The target is a contact-dependent growth inhibition immunity protein from Burkholderiales: MLDFWGGSVMGVHRILRCLFSACLNQDFDLIFGTADDAIRAFFDHGSRDEVLAAIEEIRAIVNMNLQESEAQKLILEDLGSCYYYPADWPSAALWLNHVVGLLGG

The starting design is a 94-residue minibinder: GARIRVRATVPPEFRAAIDDVLEGLRDAGLEFDVRITADPAERVREIDISAIRARDGRLTRDQLQAIYFAALQLQLLAPPDAPPTIELELSDLQ

The binder's second helix lies across a largely hydrophobic site, running from target I31 and F32 past A22, F42 and H45 to C18, I15 and R14. Binder loops meet the target's F4, W5 and M10. All structures and binding effects here are predictions, not experimental measurements.

## Design 1: Position 73

Q to E at position 73: keep, cut, or indifferent?

Result: Keep; predicted binding improves greatly, and this becomes the running best. On the second helix, Q73 has no steady target contact, whereas E73 hydrogen-bonds to target H45. That bond plausibly outweighs repulsion from the target's nearby E50. Binder Q65 also gains packing against target I31.

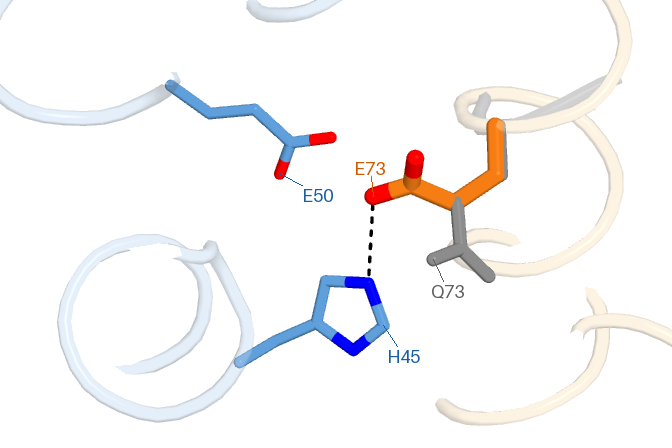
Q to E at position 73, with the old side chain gray, the new one orange, and target H45 and E50 blue. Here and below, any dashes link polar atoms that lie close in one sampled model; the description keeps to bonds found in a majority of the models.

## Design 2: Position 38

Should I prioritize A to R at position 38?

Result: No particular reason; predicted binding is about unchanged, so A38 stays. Neither side chain engages the target from this spot on the second strand.

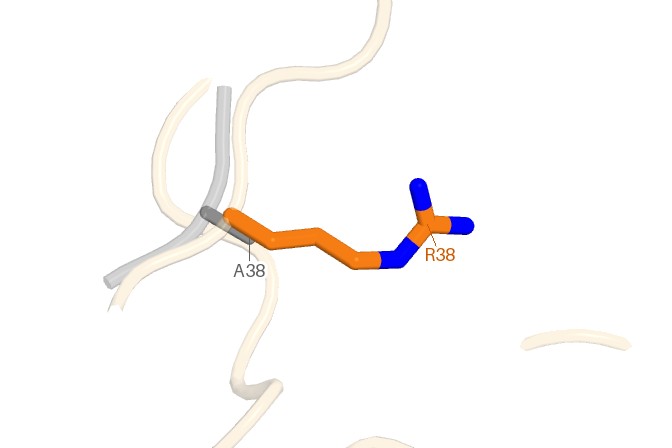
A to R at position 38, with no target residue close enough to draw.

## Design 3: Positions 79 and 93

Would you expect P to I at position 79, with L to I at position 93, to loosen the hold?

Result: No, the modelled hold is about the same, and neither change is kept. Loop residue 79 loses target W5, and loop residue 93 now only grazes target D27, suggesting both contacts are dispensable.

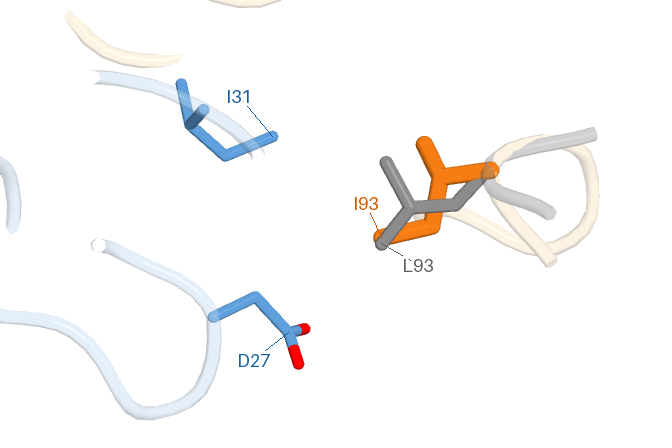
L to I at position 93, beside target D27 and I31.

## Design 4: Positions 72 and 76

Are L to W at position 72 and L to H at position 76 tolerated?

Result: No, much predicted affinity is lost. In the running best, these helix leucines cover the target's hydrophobic center: L72 meets C18, A22 and F42, while L76 meets L2, I15 and C18. The variant cannot be placed reliably. Tryptophan's bulk, histidine's polarity or both could be responsible.

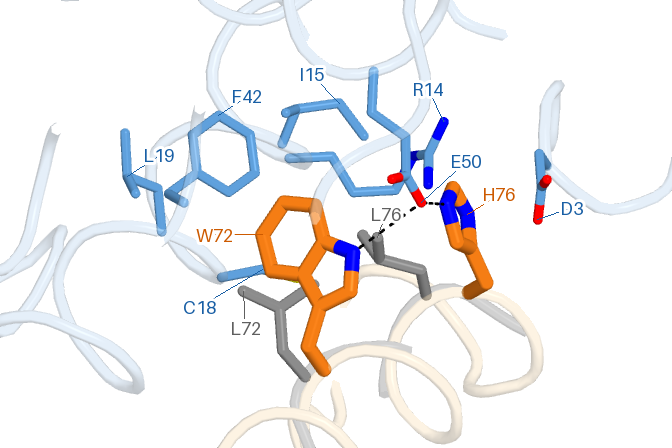
L to W at position 72 and L to H at position 76, near target I15, C18 and F42.

## Design 5: Positions 73 and 76

What's the binding outcome of E to N at position 73 with L to M at position 76?

Result: A large predicted reduction. N73 loses the hydrogen bond to target H45. M76 still lies against target I15 and C18 but gives up L2 and a backbone hydrogen bond to R14. Either change could carry the cost.

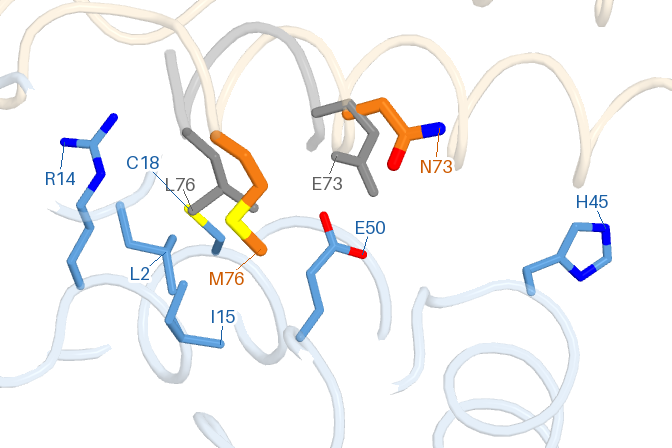
E to N at position 73 and L to M at position 76, near target I15, C18 and H45.

## Design 6: Position 64

L to V at position 64: keep, cut, or indifferent?

Result: Indifferent; computed binding is flat, so L64 stays. Valine still reaches target I31 from the second helix, which seems sufficient. Binder R61 and Q65 stop packing against I31, while binder D81 picks up target M10.

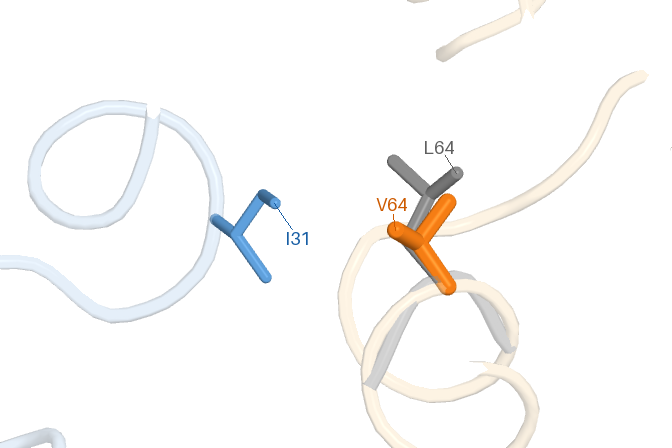
L to V at position 64, beside target I31.

## Design 7: Position 78

Should I prioritize A to L at position 78?

Result: No particular reason; predicted binding hardly moves, and A78 stays. This loop residue retains its backbone hydrogen bond to target R14 and adds one to W5, while binder L77 gains target F4. The extra contacts bring no evident benefit.

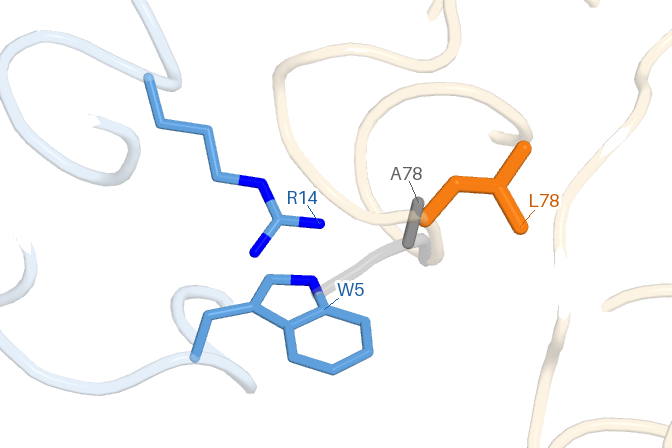
A to L at position 78, beside target W5 and R14.

## Design 8: Positions 68 and 69

Would Y to E at position 68, with F to I at position 69, loosen the hold?

Result: Yes, the modelled hold loosens sharply. On the second helix, Y68 covers target A22, N25 and I31, and F69 nestles among C23, F32, A41, F42 and H45. Without these rings the binder docks differently, with E68 salt-bridging target R14 and I69 meeting C18, S21 and A22. One or both aromatics probably anchor the original arrangement.

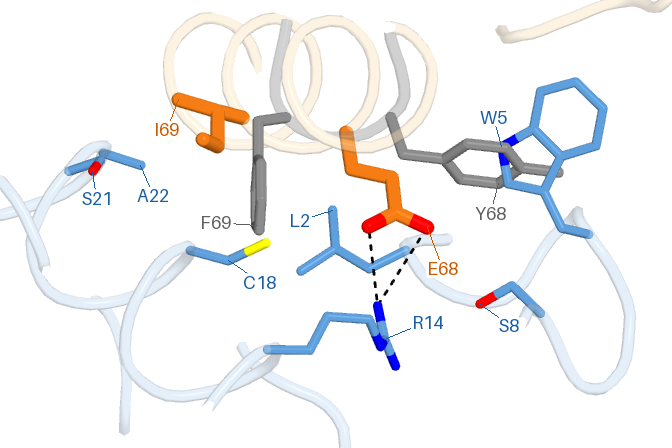
Y to E at position 68 and F to I at position 69, with the old binder laid onto the new pose, near target R14, C18 and A22.

## Design 9: Position 76

Is L to N at position 76 tolerated without loss of affinity?

Result: No, predicted affinity drops steeply, and no dependable binding arrangement emerges. Asparagine is close to leucine in size but polar, so the patch around target I15 and C18 likely needs a hydrophobic partner.

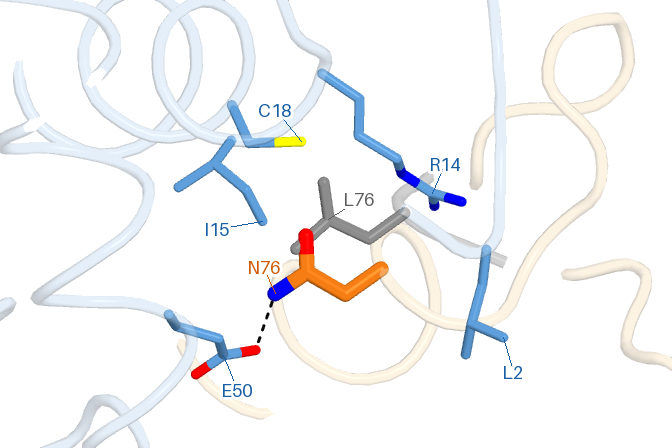
L to N at position 76, near target L2, I15 and C18.

## Design 10: Positions 64 and 69

What's the outcome of L to A at position 64 with F to W at position 69?

Result: A reduction in predicted binding. A64 scarcely reaches target I31, and binder Q65 also loses its packing there. W69 keeps the same neighbors as phenylalanine. The cause could be thinner coverage of I31 or a crowded larger ring.

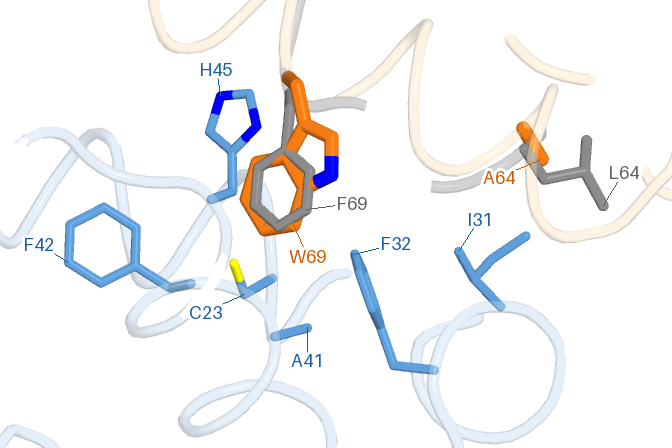
L to A at position 64 and F to W at position 69, near target I31, F32 and F42.

## Design 11: Position 72

L to A at position 72: keep, cut, or indifferent?

Result: Cut; predicted binding worsens greatly. Alanine loses target F42 and only brushes C18 and A22, probably leaving a hydrophobic gap that leucine fills.

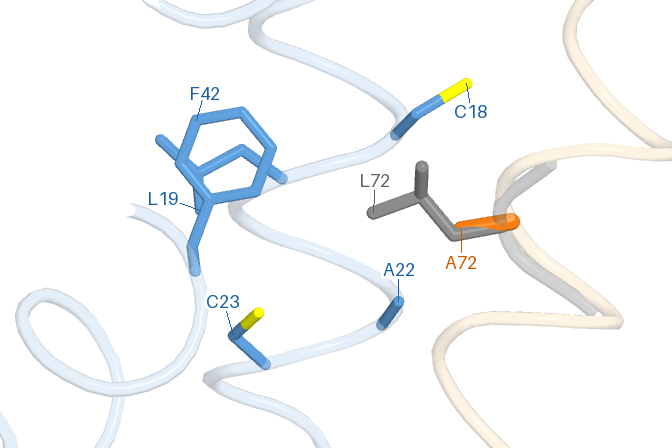
L to A at position 72, near target C18, A22 and F42.

## Design 12: Positions 72 and 73

Should I prioritize L to Y at position 72 with E to L at position 73?

Result: No, deprioritize it; expected binding falls sharply, and the binder's placement is uncertain. Tyrosine may be too large or polar for the space beside target F42, and leucine's side chain cannot hydrogen-bond to H45. The two effects cannot be separated here.

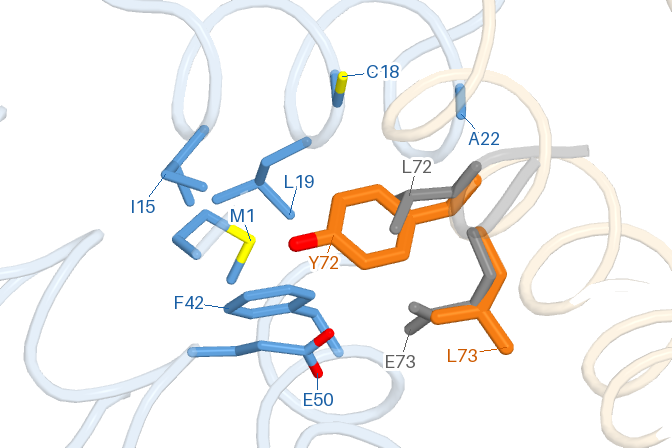
L to Y at position 72 and E to L at position 73, near target C18, F42 and E50.

## Design 13: Positions 73 and 80

Would E to R at position 73, with P to D at position 80, loosen the hold?

Result: Yes, the predicted hold is far looser. R73 forms a salt bridge with target E50 and bonds to H45's backbone instead of its side chain. Loop residue 80 loses target M10, while binder P11 and F14 lose target W5 and F4, respectively. Better charge pairing does not rescue this combination.

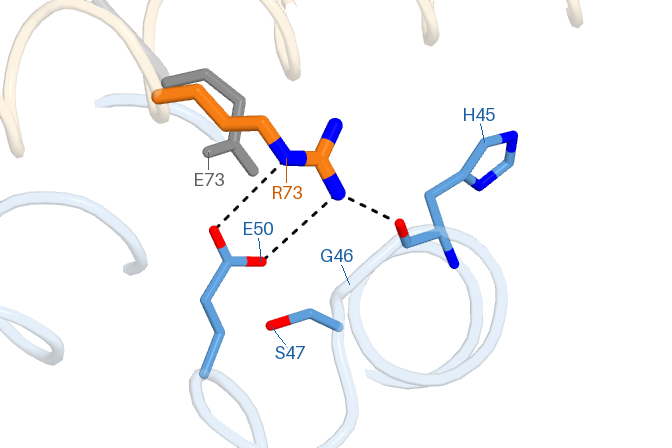
E to R at position 73, near target H45 and E50.

## Design 14: Positions 65 and 77

Are Q to L at position 65 and L to D at position 77 tolerated?

Result: No, computed affinity falls heavily, with no trustworthy complex to inspect. Both sit on the second helix. Leucine cannot replace Q65's hydrogen bond to the backbone of target I31, and aspartate adds charge where L77 skims target W5 and R14. Either might matter.

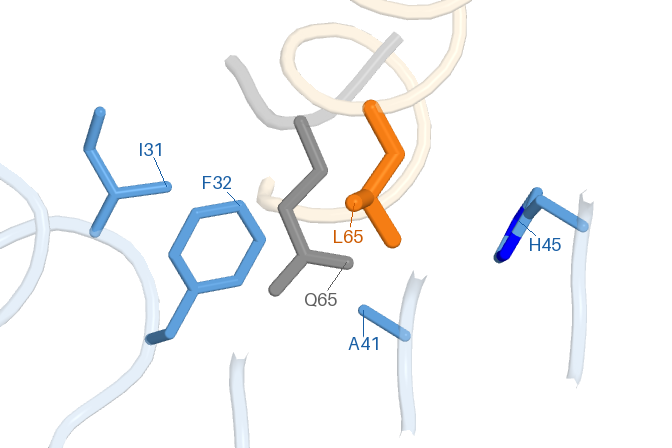
Q to L at position 65, near target I31 and F32.

## Design 15: Positions 14 and 75

What's the outcome of F to A at position 14 with Q to N at position 75?

Result: An improvement in predicted binding, and both changes join E73 in the running best. Loop residue 14 gives up target M1 and F4, helix residue 75 stays against C18, and binder V44 gains target W5. The loop region may settle more comfortably, but the contacts don't clearly explain the gain or assign it to either change.

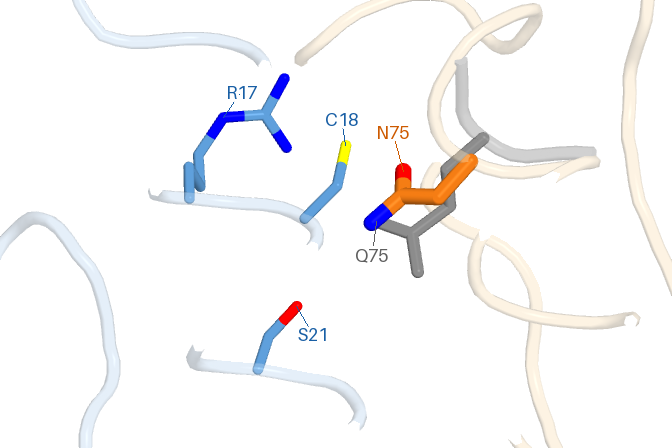
Q to N at position 75, near target R17, C18 and S21.

## Design 16: Position 78

A to F at position 78: keep, cut, or indifferent?

Result: Cut; modelled binding is far worse than in the new running best. A78 only grazes target W5. F78 gains a backbone hydrogen bond to target R14, but W5 loses its packing with binder V44 and its backbone bond with L77. The ring may disturb how this loop sits.

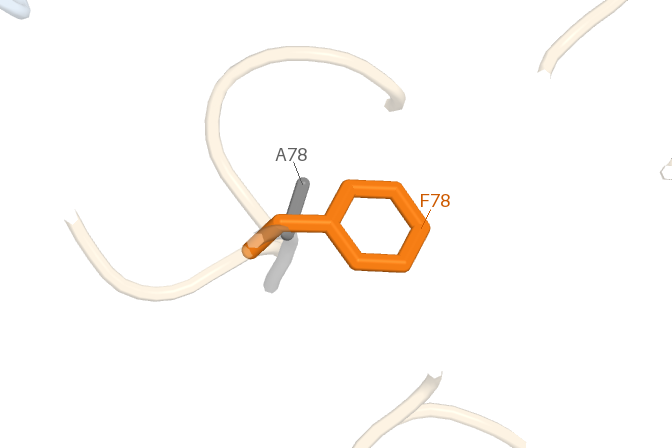
A to F at position 78, with the old binder laid onto the new pose and no target residue close enough to draw.

## Design 17: Positions 68 and 78

Should I prioritize Y to W at position 68 with A to W at position 78?

Result: No, deprioritize it; predicted binding falls steeply. W68 keeps target N25 and I31 and adds A22, while W78 just brushes R14. The binder shifts, separating its P11 from target F4 and W5, and its V44 from W5. This echoes the previous aromatic at 78, though W68 may contribute.

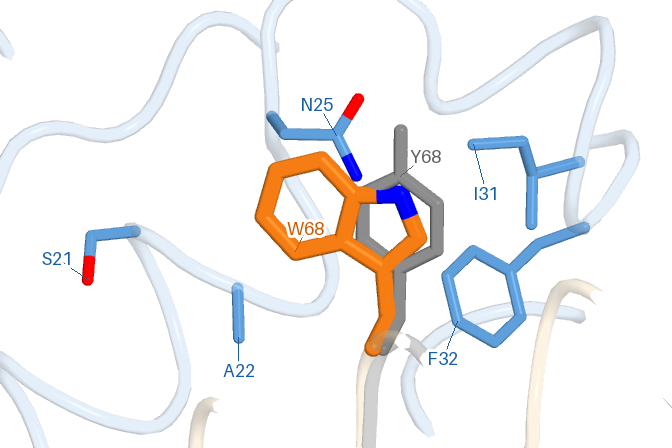
Y to W at position 68, near target A22, N25 and I31.

## Design 18: Positions 11 and 72

Would P to I at position 11, with L to M at position 72, loosen the hold?

Result: Yes, the computed hold loosens. M72 keeps leucine's partners and adds target L19. Loop residue 11 loses target F4 and W5, and binder V44, L77 and P79 also let go of W5. Those losses are a plausible cause, although neither change is tested alone.

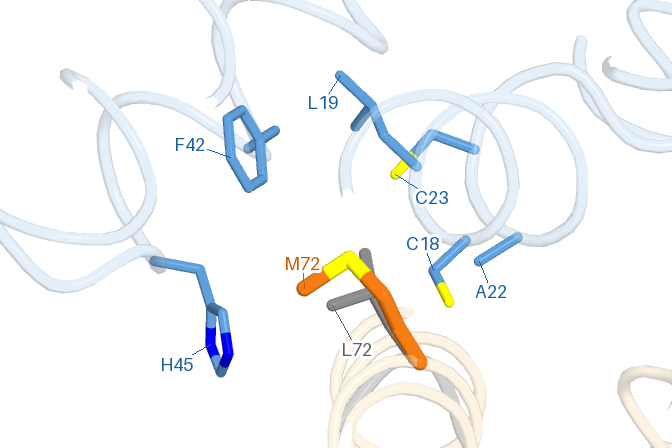
L to M at position 72, near target C18, L19, A22 and F42.

## What this target wants

The best design overall carries Q to E at position 73, F to A at position 14 and Q to N at position 75, and is predicted to bind far better than the start.

Its sequence is: GARIRVRATVPPEARAAIDDVLEGLRDAGLEFDVRITADPAERVREIDISAIRARDGRLTRDQLQAIYFAALELNLLAPPDAPPTIELELSDLQ

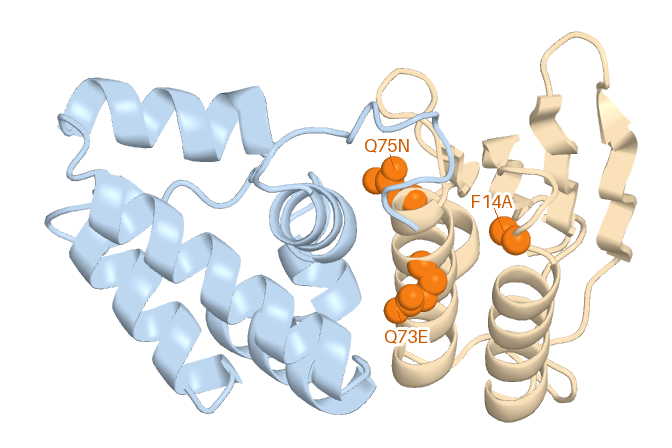
The final complex, with the target pale blue, the binder pale orange and side chains that differ from the start as orange spheres.

The predictions favor a helix with leucines at 72 and 76 against target I15, C18, A22 and F42. Shrinking the first to alanine or making the second asparagine is very costly. Paired changes also support retaining the aromatics Y68 and F69, along with Q65 for its bond to target I31. Leucine or valine serves at 64. At 73, glutamate bonding to target H45 gives the clearest gain, despite the like charge nearby.

Beyond that core, the predictions favor keeping target W5 in contact with binder P11, V44 and L77, and they favor A14 and N75 as a pair. They argue against aromatics at 78 and, less directly, at 72, and against accepting a new contact at the expense of established packing.